The target was ribosomal protein L6 from Gammaproteobacteria, a component of the 50S subunit, and the sequence used may cover just one domain. The site was a patch of strands and loops with several acidic side chains, and the binder was a 126-residue nanobody. Every complex here was modeled and every binding outcome predicted, with nothing measured.

Target sequence: MSRVVKAPVTLPNGVSVTLNDRQVEVKGKNGTMSLHLHELVELKQEDDAIIFSPAVDSQEAMMHTGTMRALVNNYVTGVNEGV

Starting nanobody: QVQLQESGGGLVQAGGSLTLSCAVSGLTSSPYAMGWFRQAPGKEREFVAAIFRFEGYTYYTDSVKGRFTISRDNAKNTVFLQMNSLKPEDTAVYYCAARVRSNGKPVSDGDGYDYWGQGTQVTVSS

Co-folded model of the target and the binder:
Amino acid sequence: MSRVVKAPVTLPNGVSVTLNDRQVEVKGKNGTMSLHLHELVELKQEDDAIIFSPAVDSQEAMMHTGTMRALVNNYVTGVNEGV
Amino acid sequence: QVQLQESGGGLVQAGGSLTLSCAVSGLTSSPYAMGWFRQAPGKEREFVAAIFRFEGYTYYTDSVKGRFTISRDNAKNTVFLQMNSLKPEDTAVYYCAARVRSNGKPVSDGDGYDYWGQGTQVTVSS
Repeated sequence: MSRVVKAPVTLPNGVSVTLNDRQVEVKGKNGTMSLHLHELVELKQEDDAIIFSPAVDSQEAMMHTGTMRALVNNYVTGVNEGV
Repeated sequence: QVQLQESGGGLVQAGGSLTLSCAVSGLTSSPYAMGWFRQAPGKEREFVAAIFRFEGYTYYTDSVKGRFTISRDNAKNTVFLQMNSLKPEDTAVYYCAARVRSNGKPVSDGDGYDYWGQGTQVTVSS
């Protein structure tokens, strides 16, 4: 069982994430990055955390969920600390 | 003001086919996902199939794979369930449901759907 797809992505102060029609935008002091959220991936936004989960019970959805979480986590670091 | 209206149900003999339709009105854009659920007498409502808006992925409960096909006409805001090789155990009220936006729940979870139709009866005789 992979813990990566269940662990929240915590947003540092000054970093925001928005989801608009499958476009995820990550904004911070060092810029803005965006990506298209895979259709099999669910995203839930809490005040200071982002939770990723698979939309269906399949290995494909689990793989995409892990990938999306990792990309957004990297974007959060990039816009907060610089690339 | 959002309405989901199912049609196409009826009585059919085992081995037969039916096509269910669900017309969606009152939404300004296509929902993120549309689903079909069913409920037999004395049983809990169960997931049947779902279709996604953007890339058109589909997902089915195991008992209907290979027999049922969900499809979508975004221009008419209509979802279809083609049911082939029907069995008596497919007898149920079939409900259409719409999920407007992503909310962190799997598409098989009925609690994640925002709007529901009134249901259409499918009866499969032996």

Numbering runs sequentially along each chain, without an antibody scheme. In the starting model, the nanobody's CDR2 lay around target E39, CDR3 ran past E42 toward A55, and CDR1 reached R22. Each variant was compared with the template, meaning the best design up to that point.

## Position 57, tyrosine to glycine

Against the target, Y to G at position 57 made for a far worse predicted binder. This CDR2 tyrosine had hydrogen-bonded to target H38 and rested against H38, E39 and L40. With glycine, no reliable pose emerged. Removing the ring probably both stripped away contact surface and loosened the loop.

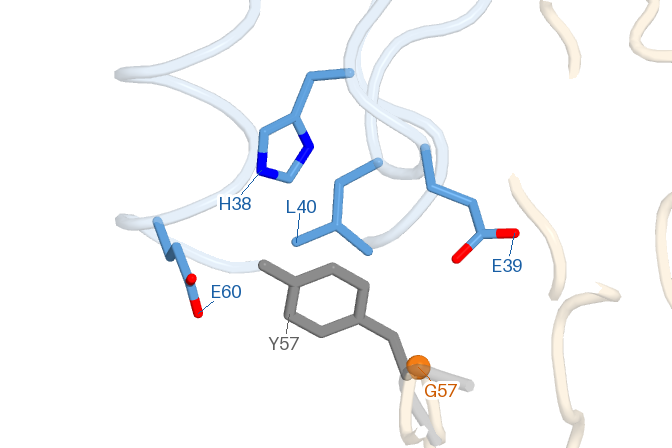
Y to G at position 57, overlaid on the template's pose near H38, E39 and L40, with the old side chain gray, the new one orange and target residues blue. Each close-up shows one of several predicted models, with close polar atoms joined by dashes; the description keeps to bonds found in a majority of the models.

## Position 105, lysine to proline

For K to P at position 105, we'd expect binding far weaker than the template's. The CDR3 lysine had only grazed target E42, yet the variant could not be placed with confidence. That faint contact explains little. More likely, proline's rigid backbone disturbed neighboring G104, which hydrogen-bonded to the target.

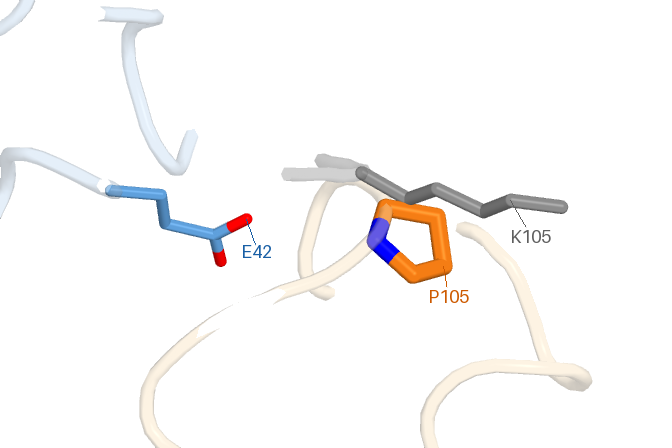
K to P at position 105, with target E42.

## Position 104, glycine to asparagine

The computed outcome of G to N at position 104 was a greatly destabilized complex. The backbone of this CDR3 glycine had hydrogen-bonded to target E42 and S53, and asparagine left the pose uncertain. Glycine allows close approaches and unusual backbone angles, and either may have mattered here.

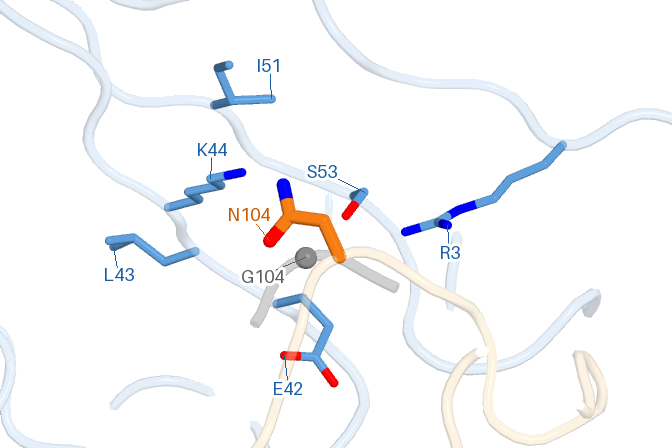
G to N at position 104, with target E42, K44 and S53.

## Position 59, tyrosine to proline

With Y to P at position 59, predicted binding suffered badly. The CDR2 tyrosine had leaned on target V56, and the proline variant found no convincing arrangement. Proline gives up both the aromatic surface and the backbone NH, so we can't separate lost packing from damage to the nanobody's own structure.

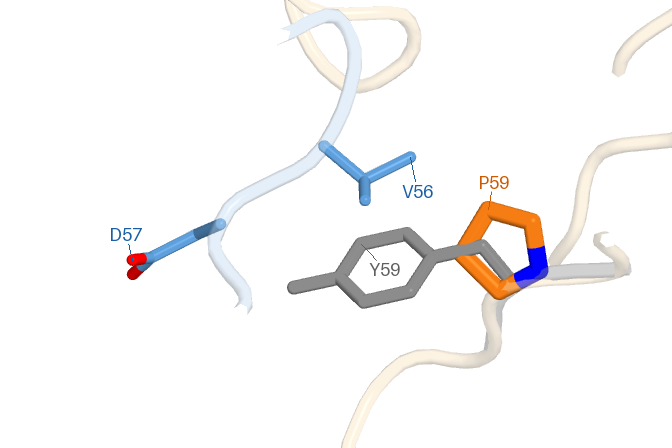
Y to P at position 59, overlaid on the template's pose near target V56 and D57.

## Position 53, arginine to asparagine

R to N at position 53 made for a much poorer binder in the prediction. The CDR2 arginine had formed a salt bridge with target D21 while its backbone bonded to E39. No dependable pose remained. Asparagine is short and neutral, so it presumably could not replace the long reach to that aspartate.

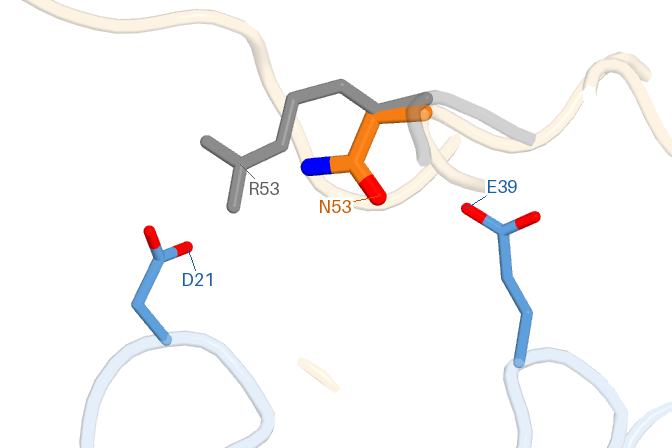
R to N at position 53, overlaid on the template's pose near target D21 and E39.

## Position 54, phenylalanine to methionine

For the F to M variant at position 54, expected binding fell far below the template's. This CDR2 phenylalanine had lain against target H36 and E39, with a backbone hydrogen bond to E39. Methionine is also hydrophobic, but it yielded no trustworthy pose. The contacts don't explain so large a loss.

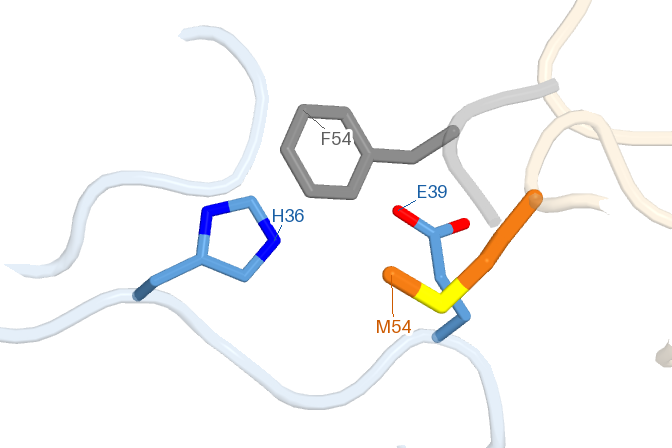
F to M at position 54, with target H36 and E39.

## Position 106, proline to arginine

The predicted outcome of P to R at position 106 was a more stable complex. The CDR3 proline had merely brushed target P54 and A55. Arginine lay against target R3 and A55 and formed a salt bridge with D57, while nanobody E55 gained packing on E39. Reaching D57 with a polar group plausibly helped, as might relaxing the backbone. This variant became the template.

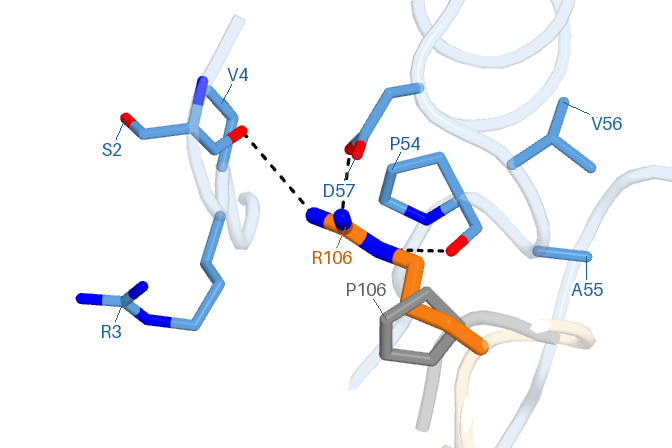
P to R at position 106, with target R3, P54, A55 and D57.

## Position 52, phenylalanine to tyrosine

On F to Y at position 52, modeled binding suffered severely. The CDR2 phenylalanine had nestled among target E39, L40, A55 and V56, and tyrosine gave no credible pose. The only addition was a hydroxyl, which suggests a closely fitted, largely nonpolar space with little room for one.

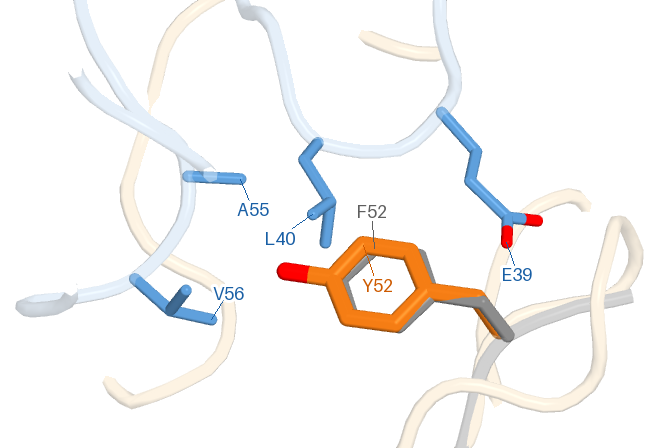
F to Y at position 52, overlaid on the template's pose near target E39, L40, A55 and V56.

## Position 32, tyrosine to histidine

Against the target, Y to H at position 32 made for an essentially unchanged predicted binder. The CDR1 tyrosine had rested on target R22 and hydrogen-bonded to E42. Histidine contacted R22 and E39, hydrogen-bonding to R22 and to the E39 backbone. One polar ring apparently stood in for another by finding different partners. The template kept tyrosine.

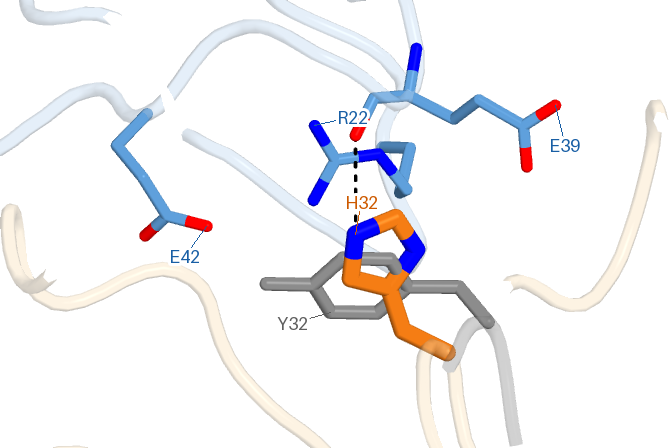
Y to H at position 32, with target R22, E39 and E42.

## Position 106, arginine to asparagine

For R to N at position 106, we'd expect binding on par with the template's. Asparagine gave up the packing on target R3 and A55 and replaced the D57 salt bridge with a hydrogen bond. So the earlier gain apparently did not require a positive charge. Both side chains engaged D57, and both freed the loop from proline. Arginine stayed.

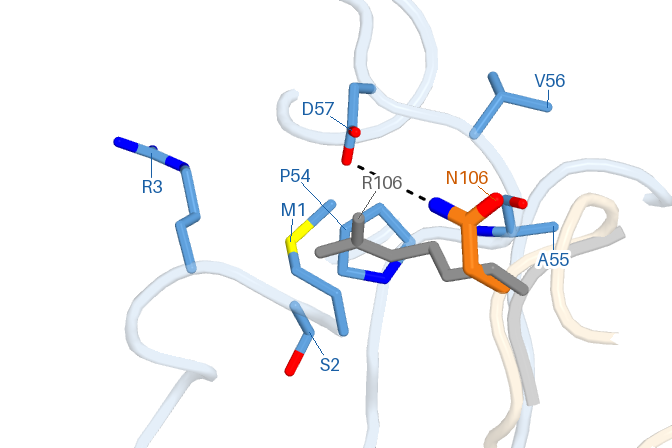
R to N at position 106, with target R3, A55 and D57.

## Position 54, phenylalanine to leucine

In the model, F to L at position 54 left the complex about as stable as before. Leucine lost the ring's contact with target H36 but preserved the backbone hydrogen bond to E39. The ring therefore seemed dispensable, though why methionine had fared so differently on the earlier template remained unclear. Leucine was not adopted.

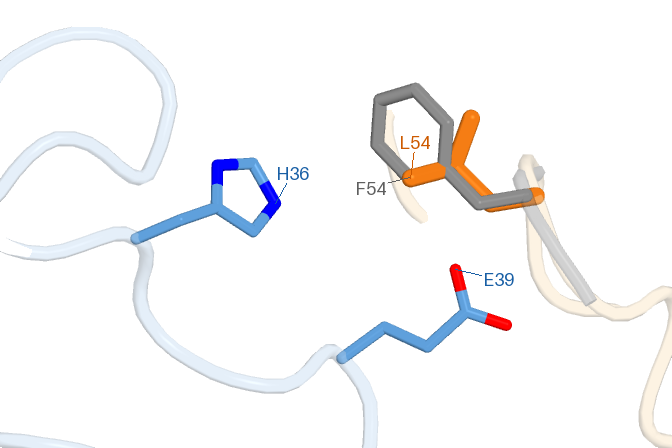
F to L at position 54, with target H36 and E39.

## Position 52, phenylalanine to isoleucine

With I in place of F at position 52, predicted binding deteriorated sharply. The fit against target E39, L40, A55 and V56 gave way to an unreliable pose. Isoleucine is nonpolar, but smaller and branched. Taken with tyrosine, this suggested that the spot needed phenylalanine's particular shape as well as its hydrophobicity.

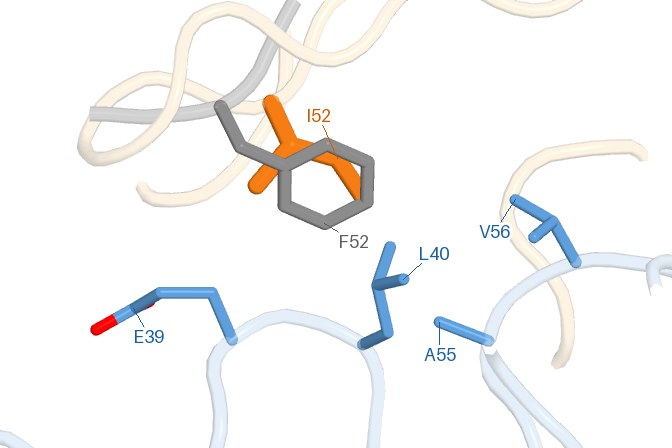
F to I at position 52, with target E39, L40, A55 and V56.

## Position 56, glycine to alanine

G to A at position 56 made for a worse computed binder. Both residues only skimmed target E39, so the changes lay elsewhere. Nanobody F54 lost its packing on H36, E55 its packing on E39, and S102 its bond to the L43 backbone. New contacts from nanobody Y32, Y59 and S102 evidently did not compensate. The added methyl may have reshaped CDR2 and shifted the interface.

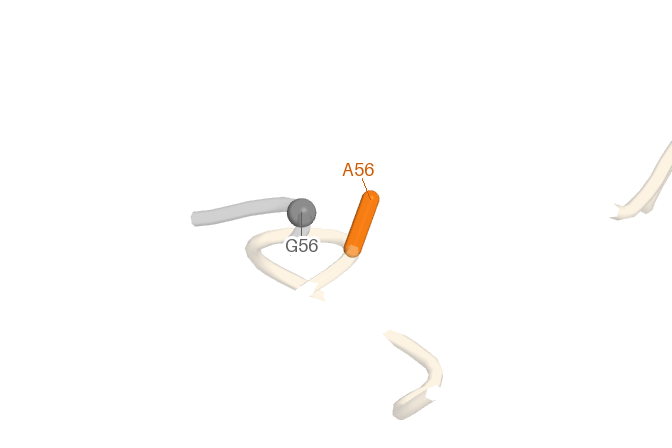
G to A at position 56, with no target residue near enough to be drawn.

## Position 103, asparagine to serine

For N to S at position 103, we'd expect binding stronger than the template's. Before and after, this CDR3 residue hydrogen-bonded through its backbone to target E42, so the contacts don't account for the gain. A smaller neutral side chain may simply have sat more easily there. Serine joined R106 in the template.

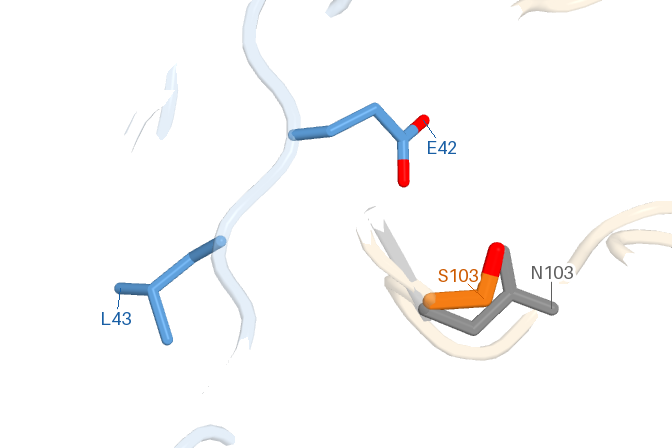
N to S at position 103, with target E42 and L43.

## Position 55, glutamate to tyrosine

The modeled outcome of E to Y at position 55 was a complex of about equal stability. This CDR2 position kept its backbone bond and packing with target E39, and tyrosine added contact with H38. Such different side chains faring alike suggested that the backbone did the important work. Glutamate was retained.

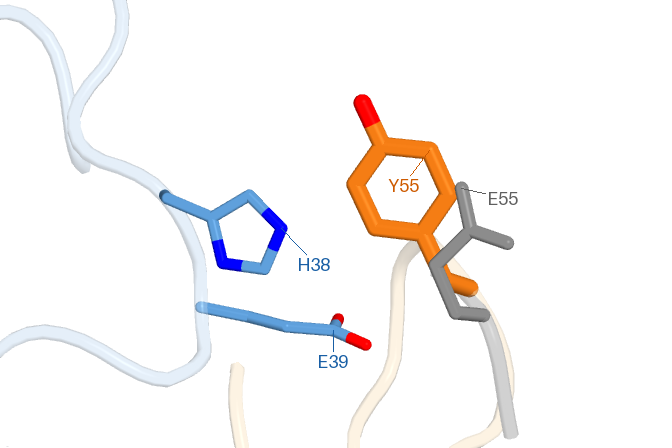
E to Y at position 55, with target H38 and E39.

## Position 104, glycine to aspartate

On G to D at position 104, predicted binding suffered. Aspartate packed against target K44 and formed a salt bridge with it, while nanobody Y32 and R106 gained contact with E42 and V56, respectively. But glycine's backbone bonds to E42 and S53 disappeared. The salt bridge may explain why the loss was milder than with asparagine, though neither residue matched glycine.

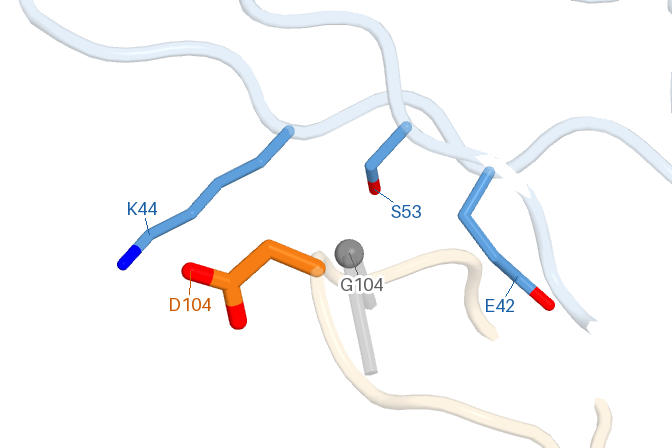
G to D at position 104, with target E42, K44 and S53.

## Position 32, tyrosine to phenylalanine

Against the target, Y to F at position 32 made for a weaker predicted binder. The ring still rested on target R22, but the hydrogen bond to E42 went with the hydroxyl, and nanobody R53 lost its backbone bond to E39. Since histidine had been tolerated, this position seemed to need a ring capable of hydrogen bonding.

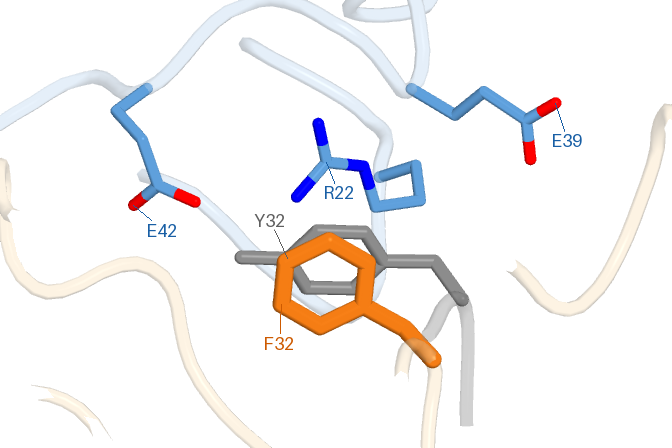
Y to F at position 32, with target R22, E39 and E42.

## Position 103, serine to aspartate

For S to D at position 103, expected binding was far weaker than the template's. The backbone bond to target E42 survived, but a negative charge now sat beside that glutamate. Nanobody F54 lost packing on E39, while R106 gained a bond to the target's P54 backbone. Repulsion was the likely cause, since similarly sized, neutral asparagine had been only moderately behind serine.

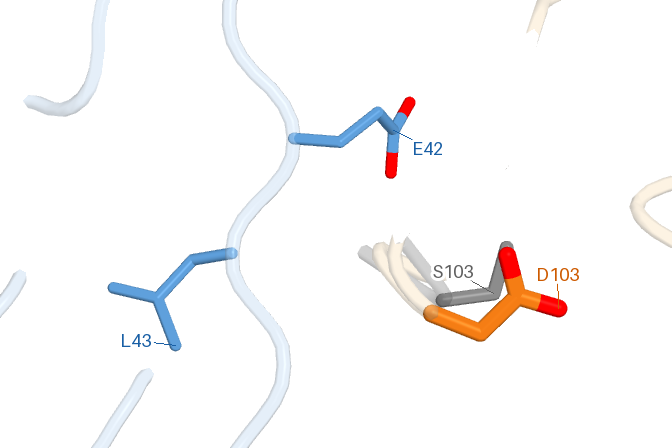
S to D at position 103, with target E42 and L43.

## Position 54, phenylalanine to glutamate

The predicted outcome of F to E at position 54 was a stabilized complex. Glutamate kept the packing on target H36 and E39 and the backbone bond to E39, and added a hydrogen bond to H36. That bond, which phenylalanine, leucine and methionine side chains are poorly equipped to make, may have outweighed the like charge of nearby E39. This variant became the template.

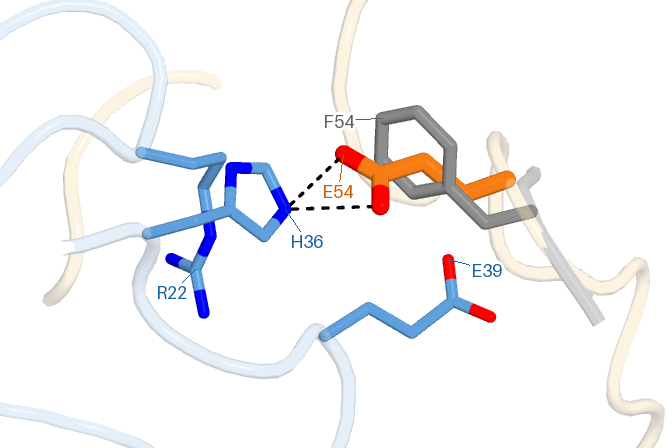
F to E at position 54, with target H36 and E39.

## What this target wants

The best design carried three mutations: P to R at position 106, N to S at position 103 and F to E at position 54. Its predicted binding was far better than the starting nanobody's, although the modeled interface was only moderately confident.

Final nanobody: QVQLQESGGGLVQAGGSLTLSCAVSGLTSSPYAMGWFRQAPGKEREFVAAIFREEGYTYYTDSVKGRFTISRDNAKNTVFLQMNSLKPEDTAVYYCAARVRSSGKRVSDGDGYDYWGQGTQVTVSS

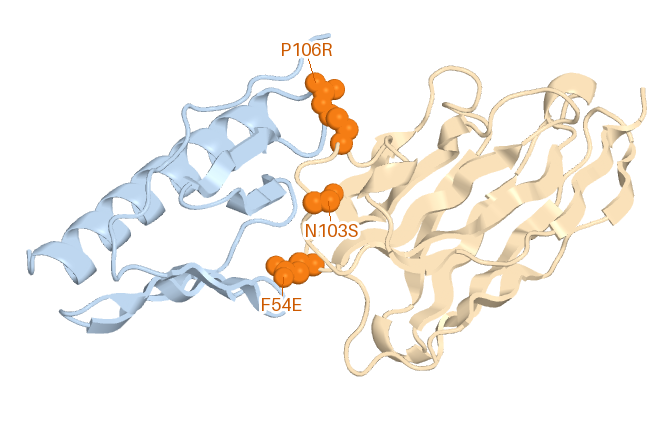
The final complex, with the target pale blue, the nanobody pale orange and the mutated side chains as orange spheres.

The predictions favored a binder that gripped two target glutamates largely through its backbone, with positions 53 to 55 bonding to E39 and positions 103 and 104 to E42. Nanobody R99 and S102 also engaged E42, and V107 bonded to the A55 backbone, but those positions were never varied.

Around that grip, the models preferred phenylalanine at 52 against target L40, A55 and V56, arginine at 53 for D21, and tyrosines at 57 and 59 for packing. They also favored a hydrogen-bonding ring at 32, glutamate at 54 for target H36, small neutral serine at 103, and arginine or asparagine at 106 for target D57. Position 55 accepted either glutamate or tyrosine.

The predictions argued against replacing the glycines at 56 and 104, putting proline at 59 or 105, using methionine at 54, or reshaping the side chain at 52. Negative charge depended on its surroundings: it was disfavored at 103, beside target E42, but favored at 54, where H36 offered it a partner.